# Side-chain swaps in a nanobody against antibiotic biosynthesis monooxygenase

The target is an antibiotic biosynthesis monooxygenase, with the sequence: MIKVMIGFHKKPDSDIQPVLQKLRSFAMTFQGFKGMESLESDEGGSIIVMEFNWESLDHWKAWKASQVQKQILEDAAGLLLDRPKMSVYKVVPLSGWPTGGSLP

The starting nanobody is: QVQLAETGGGLVQPGGARTLSCAASESISNMYLVGWYRQAPGKPRELVAEISFNGQINYGDSLKGRFTISRDNAANTVNLQMNNLAPEDTALYYCNAWRFIDGKLKEYWGQGTQVTVSS

Computed backbone of the complex, before any changes:
Amino acid sequence: MIKVMIGFHKKPDSDIQPVLQKLRSFAMTFQGFKGMESLESDEGGSIIVMEFNWESLDHWKAWKASQVQKQILEDAAGLLLDRPKMSVYKVVPLSGWPTGGSLP
Amino acid sequence: QVQLAETGGGLVQPGGARTLSCAASESISNMYLVGWYRQAPGKPRELVAEISFNGQINYGDSLKGRFTISRDNAANTVNLQMNNLAPEDTALYYCNAWRFIDGKLKEYWGQGTQVTVSS
Repeated sequence: MIKVMIGFHKKPDSDIQPVLQKLRSFAMTFQGFKGMESLESDEGGSIIVMEFNWESLDHWKAWKASQVQKQILEDAAGLLLDRPKMSVYKVVPLSGWPTGGSLP
Repeated sequence: QVQLAETGGGLVQPGGARTLSCAASESISNMYLVGWYRQAPGKPRELVAEISFNGQINYGDSLKGRFTISRDNAANTVNLQMNNLAPEDTALYYCNAWRFIDGKLKEYWGQGTQVTVSS
């Protein structure tokens, strides 16, 4: 499981929710897509973080290299102050609590 | 150039049901993504439902499972079944489609069909 955090630095008074929805809509047509959420700071601001979930790094790379993804981001550039910033993480399970174990 | 035509709008009593249909001037099987959006007065346009070329479906967050999208390739339509309608569902409903041509996505919108829920 791969999590990709994508930071969008939006222009004041711009609305990037249509861009995020479009990214979700098209990403769901790719193999290995596992979902996404959009996040913003509880203090507000101009940064929106998208959490993309992929089955594997290769699935993420196929999406990132696609003309579909490139066009969506190119068309959205006018709403942004910067290029989107991407960070890729492997999901590492926390060890410990046994599944189905009894508690005292 | 793709043209989209919505039908099925009109007046509905609260709790009622209605099916919207979107017909395309080209084969729906050529569309990358087809869906329904709605816009109430004074509100932004929001996703209602969408279906992709490979059958993946996504619903808008506020629909509470009352709406169902389906594709009918034989009739060349994308249909939205709306159940248990409430005044909050009053809006202009638009068909939207995307096509992938020559390495580019092309977006198309219908003219919209009005759904009004009132007693």

The site on the target comprises helical residues K22, R24, S25, F26, M28, T29, Q67, V68 and Q71 and loop residues F30 and Q31. Numbering is sequential along each chain, not by an antibody scheme. Binding was never measured, and all structures and outcomes here are computed predictions. Each round alters the parent sequence, the best nanobody up to that point.

## Round 1: W98M

W98, in CDR3, lies against target K22 and F26. Its swap to methionine is predicted to destabilize the complex. The variant has no reliable placement, but a flexible chain probably covers F26 less well than a flat ring.

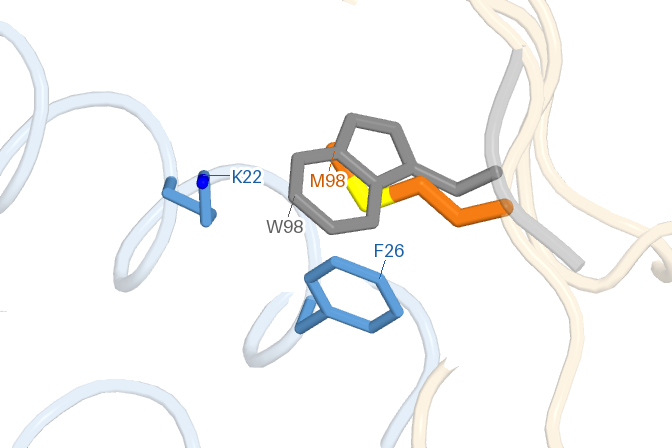
W98M near target K22 and F26, with the old side chain gray, the new one orange and target residues blue. Throughout, dashed lines are the polar contacts of just the one model drawn; the discussion ignores those that don't recur across predictions.

## Round 2: I28V+Y32R+W98Y

In CDR1, I28 has no consistent partner, while Y32 contacts target F26 and hydrogen-bonds to T29. W98 meets target K22 and F26. Together the swaps are predicted to be harmless, without improving on the parent, which stays. V28 remains uninvolved, R32 reproduces the tyrosine's contacts, and Y98 keeps F26 but loses K22. A smaller aromatic ring may suffice at 98.

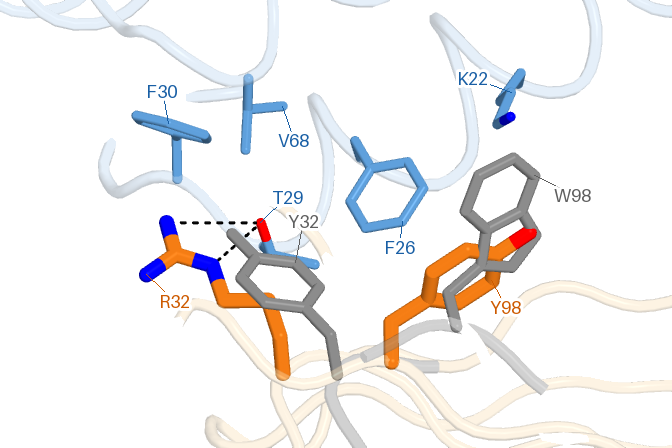
Y32R+W98Y with target K22, F26, T29, F30 and V68.

## Round 3: Y32G+F100Y+K104R

Y32 rests on target F26 and T29; in CDR3, F100 contacts target Q67 and V68, and K104 grazes Q71. The combination underperforms in silico, and its position on the target is uncertain. Removing the side chain at 32 may uncover F26, though the swaps cannot be separated here.

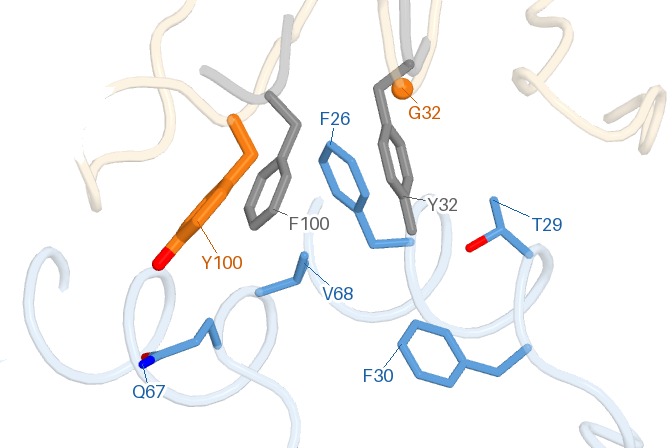
Y32G+F100Y with target F26, T29, F30, Q67 and V68.

## Round 4: F53L

F53, in CDR2, only brushes target T29. Leucine here is computed to be unfavorable and yields no dependable binding geometry. So faint an original contact does not explain the loss.

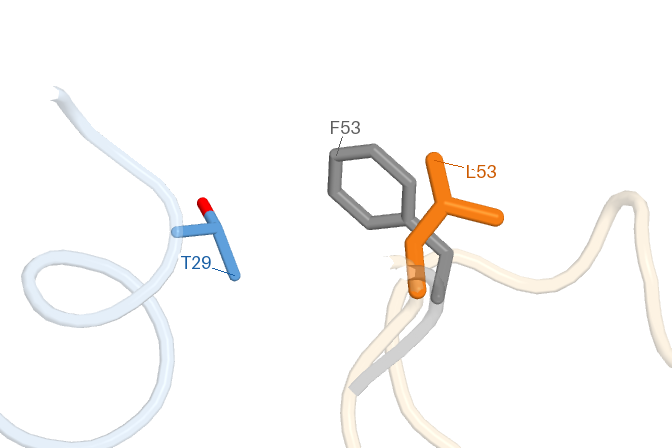
F53L beside target T29.

## Round 5: G103Y

G103, in CDR3, sits at the fringe of target Q67 and Q71. The swap is predicted to be harmful, leaving the arrangement of the complex unresolved. Tyrosine may crowd the helix or disallow a backbone turn that glycine permits.

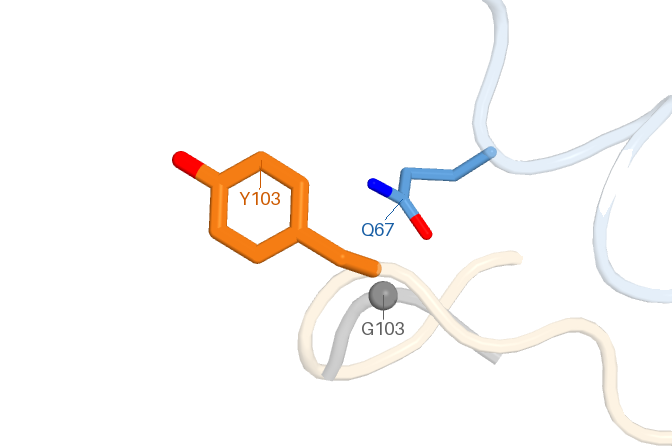
G103Y beside target Q67.

## Round 6: L105M

L105, in CDR3, nestles against target F26, V68 and Q71, and its backbone hydrogen-bonds to Q71. Methionine underperforms in silico. No trustworthy contacts emerge; since both residues are nonpolar, leucine's branched shape may be what suits this patch.

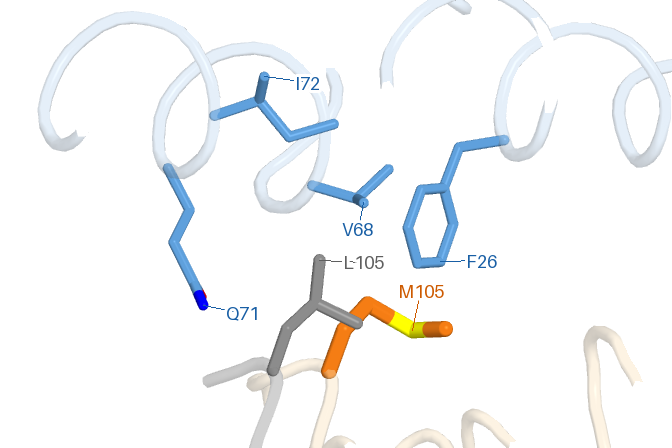
L105M among target F26, V68, Q71 and I72.

## Round 7: E50I

E50, in CDR2, hydrogen-bonds to target S25 and leans on M28. Isoleucine is predicted to destabilize the complex, and the variant finds no clear placement. A hydrocarbon side chain cannot accept a hydrogen bond from S25, which is a likely cost.

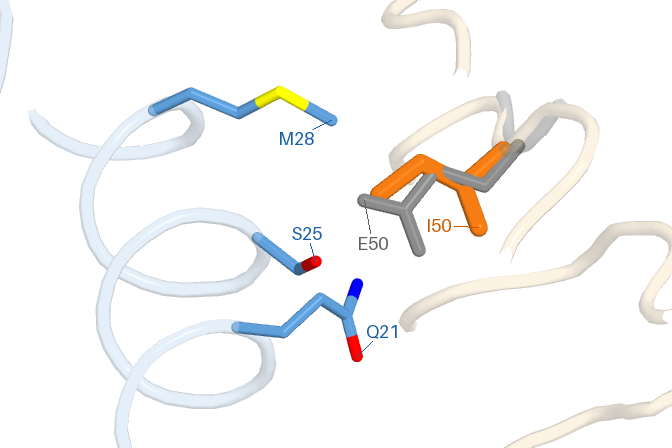
E50I, overlaid on the parent's binding pose, with target Q21, S25 and M28.

## Round 8: W98E

This swap exchanges the ring against target K22 and F26 for an acid. It is computed to be strongly unfavorable, with no credible bound structure. Glutamate could in principle pair with K22, but losing the ring and placing a charge beside nonpolar F26 probably outweigh that.

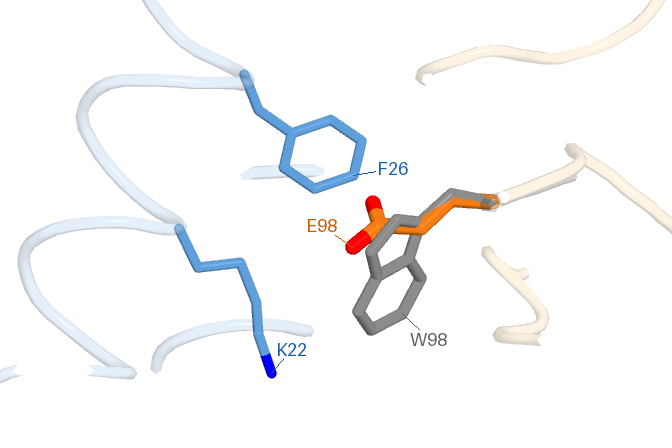
W98E, overlaid on the parent's binding pose, with target K22 and F26.

## Round 9: Y32E

Y32 contacts target F26 and T29, hydrogen-bonding to the latter. Glutamate is computed to be about neutral, so the parent is kept. E32 retains only F26, and L105 loses its backbone bond to target Q71. In apparent compensation, L33 reaches target S25 and T29, and L105 reaches I72. The tyrosine's hydrogen bond seems dispensable.

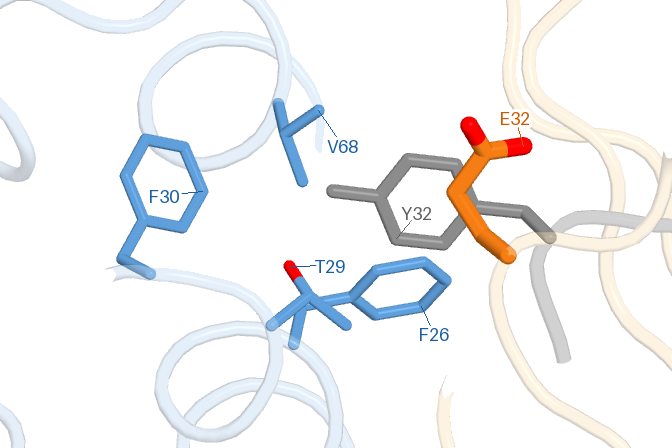
Y32E with target F26, T29, F30 and V68.

## Round 10: E50L+S52R+F53Y

All these swaps fall in CDR2, where E50 engages target S25 and M28, and S52 and F53 skim T29. The set is predicted to be harmful and gives no settled geometry. Losing the S25 bond could account for this, as in round 7, although a bulky arginine may also crowd the helix.

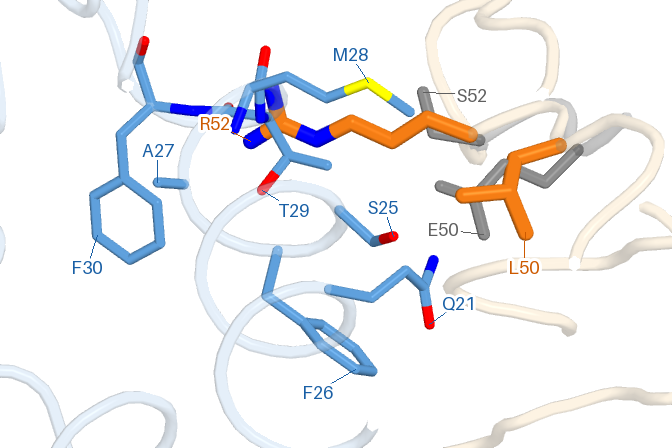
E50L+S52R, overlaid on the parent's binding pose, with target Q21, S25, F26, A27, M28, T29 and F30.

## Round 11: N58L

N58, at the end of CDR2, touches target M28. Leucine is predicted to stabilize the complex, and this variant becomes the parent sequence. L58 contacts both M28 and R24 of the target, while the nanobody's D61 forms a salt bridge with R24 and L33 gains S25. Leucine probably matches methionine and arginine's aliphatic stem better than a polar amide does.

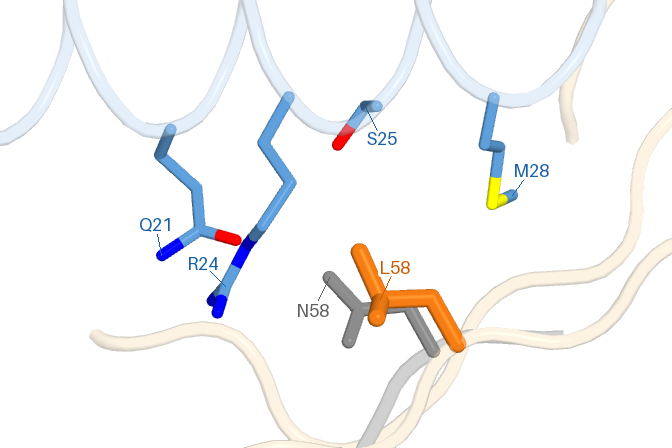
N58L with target Q21, R24, S25 and M28.

## Round 12: L33I+I57L+K104D

L33, in CDR1, sits on target S25 and F26; I57 and K104 make only glancing contact with target M28 and Q71, respectively. The variant underperforms in silico by a wide margin and cannot be placed reliably. Branching nearer the backbone at 33 may spoil a close fit, but the other swaps, including the charge reversal, could contribute.

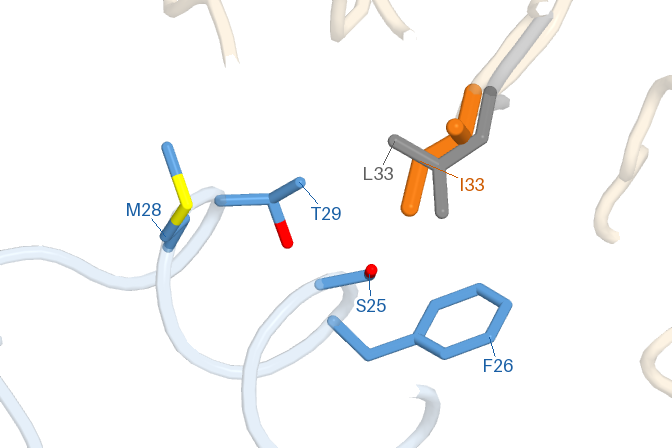
L33I with target S25, F26, M28 and T29.

## Round 13: F53H+N54L+Q56N

In the current parent's CDR2, F53 rests on target T29, N54 grazes it, and Q56 grazes M28. The combination outperforms in silico and is carried forward.

H53 stays on T29, L54 extends across target T29, F30 and Q31, and N56 contacts M28 and hydrogen-bonds to its backbone. S52 now meets M28 and T29 and also bonds to the M28 backbone. Closer seating of CDR2 seems to outweigh losing the Y32 bond to target T29, the L47 contact with target Q21 and the D61 salt bridge. No single swap can be credited.

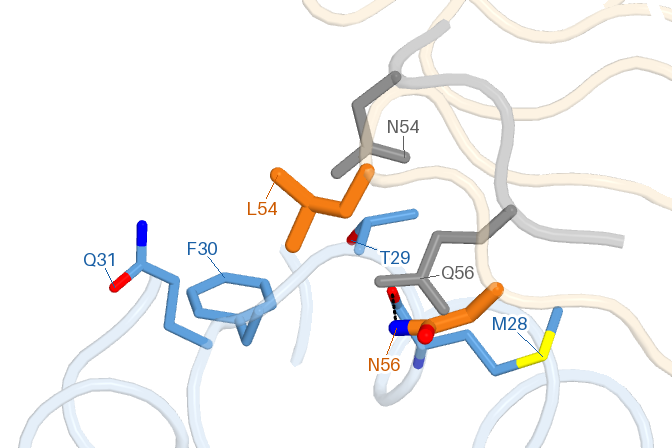
N54L+Q56N with target M28, T29, F30 and Q31.

## Round 14: Y32I

Y32 still touches target F26 and T29, now without a hydrogen bond. Isoleucine is predicted to be helpful and enters the parent sequence. I32 keeps both partners, H53 gains a hydrogen bond to the target's T29 backbone, and the G103 backbone bonds to target Q71, although L105 loses its packing there. A compact nonpolar side chain may let the neighboring loops settle closer.

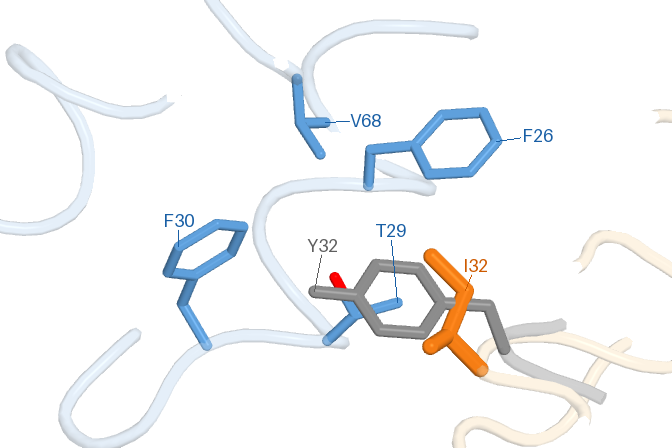
Y32I with target F26, T29, F30 and V68.

## Round 15: S52A+I57T+K106T

S52 contacts target M28 and T29 and bonds to the M28 backbone; I57 skims M28, and K106, in CDR3, has no steady partner. These swaps are computed to be unfavorable. A52 keeps the packing but not the bond, while both threonines remain peripheral. The H53 and G103 hydrogen bonds and the L54 contact with T29 also disappear. The missing serine hydroxyl is the likeliest cause, though it is not tested alone.

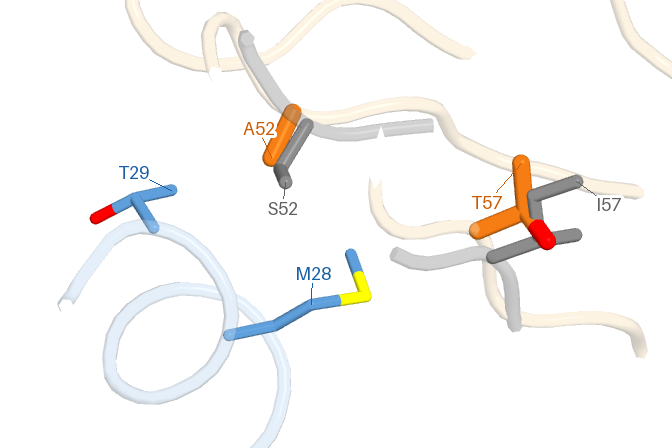
S52A+I57T with target M28 and T29.

## Round 16: F100M

F100 lies against target Q67 and V68. Methionine is predicted to be harmless but no better, and it is not adopted. M100 only brushes V68, and I32 loses target T29, suggesting that these contacts contribute little.

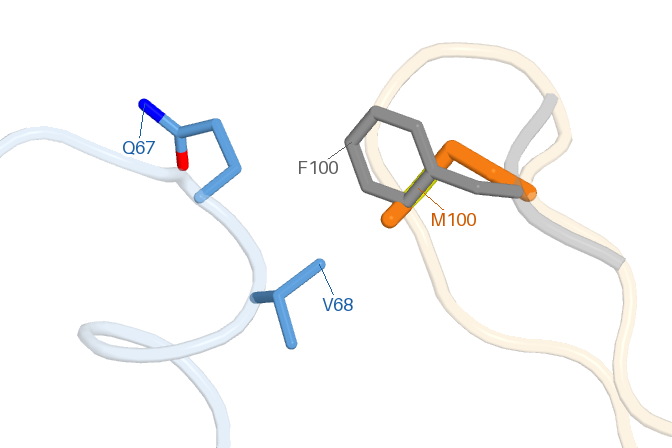
F100M with target Q67 and V68.

## Round 17: K104R

K104 is marginally in contact with target Q71. Arginine performs about equally in silico, so lysine stays. R104 is just as peripheral and preserves the charge, which suggests the other swaps caused the loss in round 3.

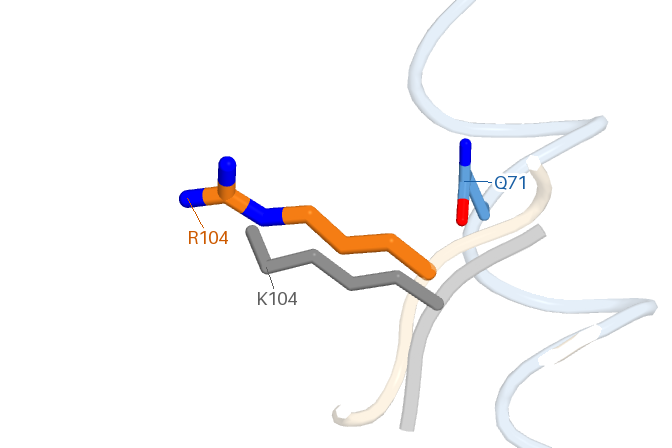
K104R beside target Q71.

## Round 18: L33T

L33 now spans target S25, F26 and T29. Threonine is predicted to destabilize the complex severely and is not kept. T33 loses F26 and merely grazes S25, M28 and T29, while H53 loses its bond to the T29 backbone. As with isoleucine in round 12, a side chain branched near the backbone probably lacks leucine's fit, and threonine is also shorter and more polar.

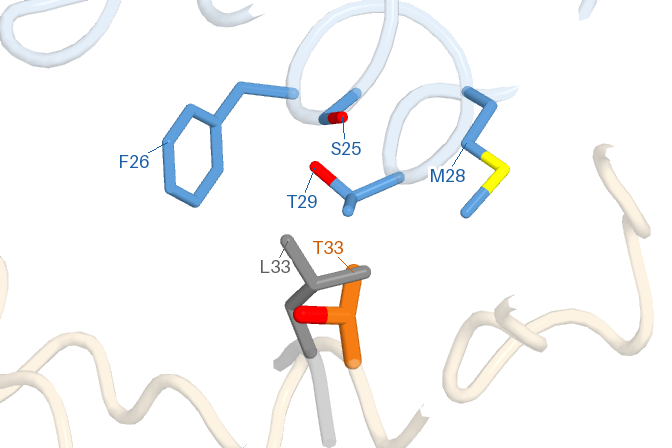
L33T with target S25, F26, M28 and T29.

## The final design

The best design is that of round 14, carrying Y32I+F53H+N54L+Q56N+N58L: QVQLAETGGGLVQPGGARTLSCAASESISNMILVGWYRQAPGKPRELVAEISHLGNILYGDSLKGRFTISRDNAANTVNLQMNNLAPEDTALYYCNAWRFIDGKLKEYWGQGTQVTVSS

It far outperforms the starting nanobody in silico, although its predicted interface is only moderately certain.

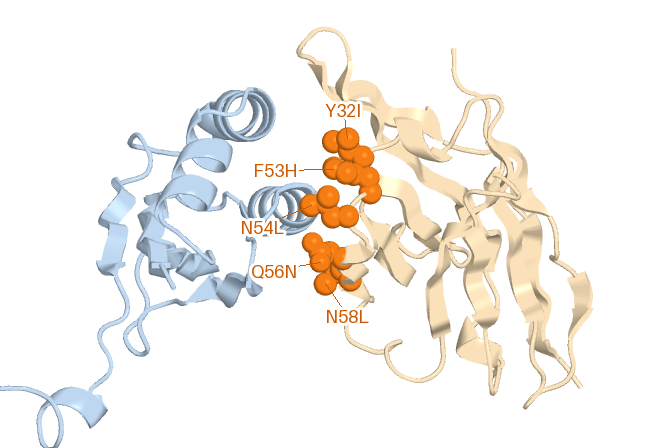
The final complex, with the target pale blue, the nanobody pale orange and side chains that differ from the start as orange spheres.

## What the target wants from a binder

The predictions favor a largely nonpolar cover for target F26: leucine at nanobody positions 33 and 105, an aromatic ring at 98, and isoleucine at 32, where arginine and glutamate are tolerated without gain. Around target R24 and M28 they favor leucine at 58.

Along target S25 to Q31, they favor hydrogen-bonding side chains: E50 for S25, S52 and N56 for the M28 backbone, and H53 for the T29 backbone, with L54 covering the adjoining loop. The support for 53, 54 and 56 is joint, and that for 52 indirect. Near target Q71, glycine is preferred to tyrosine at 103, while 100 accepts methionine and 104 accepts arginine.

The predictions argue most strongly against glutamate at 98 and threonine at 33. They also disfavor a hydrocarbon at 50, leucine at 53, and methionine at 98 or 105, so hydrophobicity appears to help only where the shape fits and no needed hydrogen bond is sacrificed.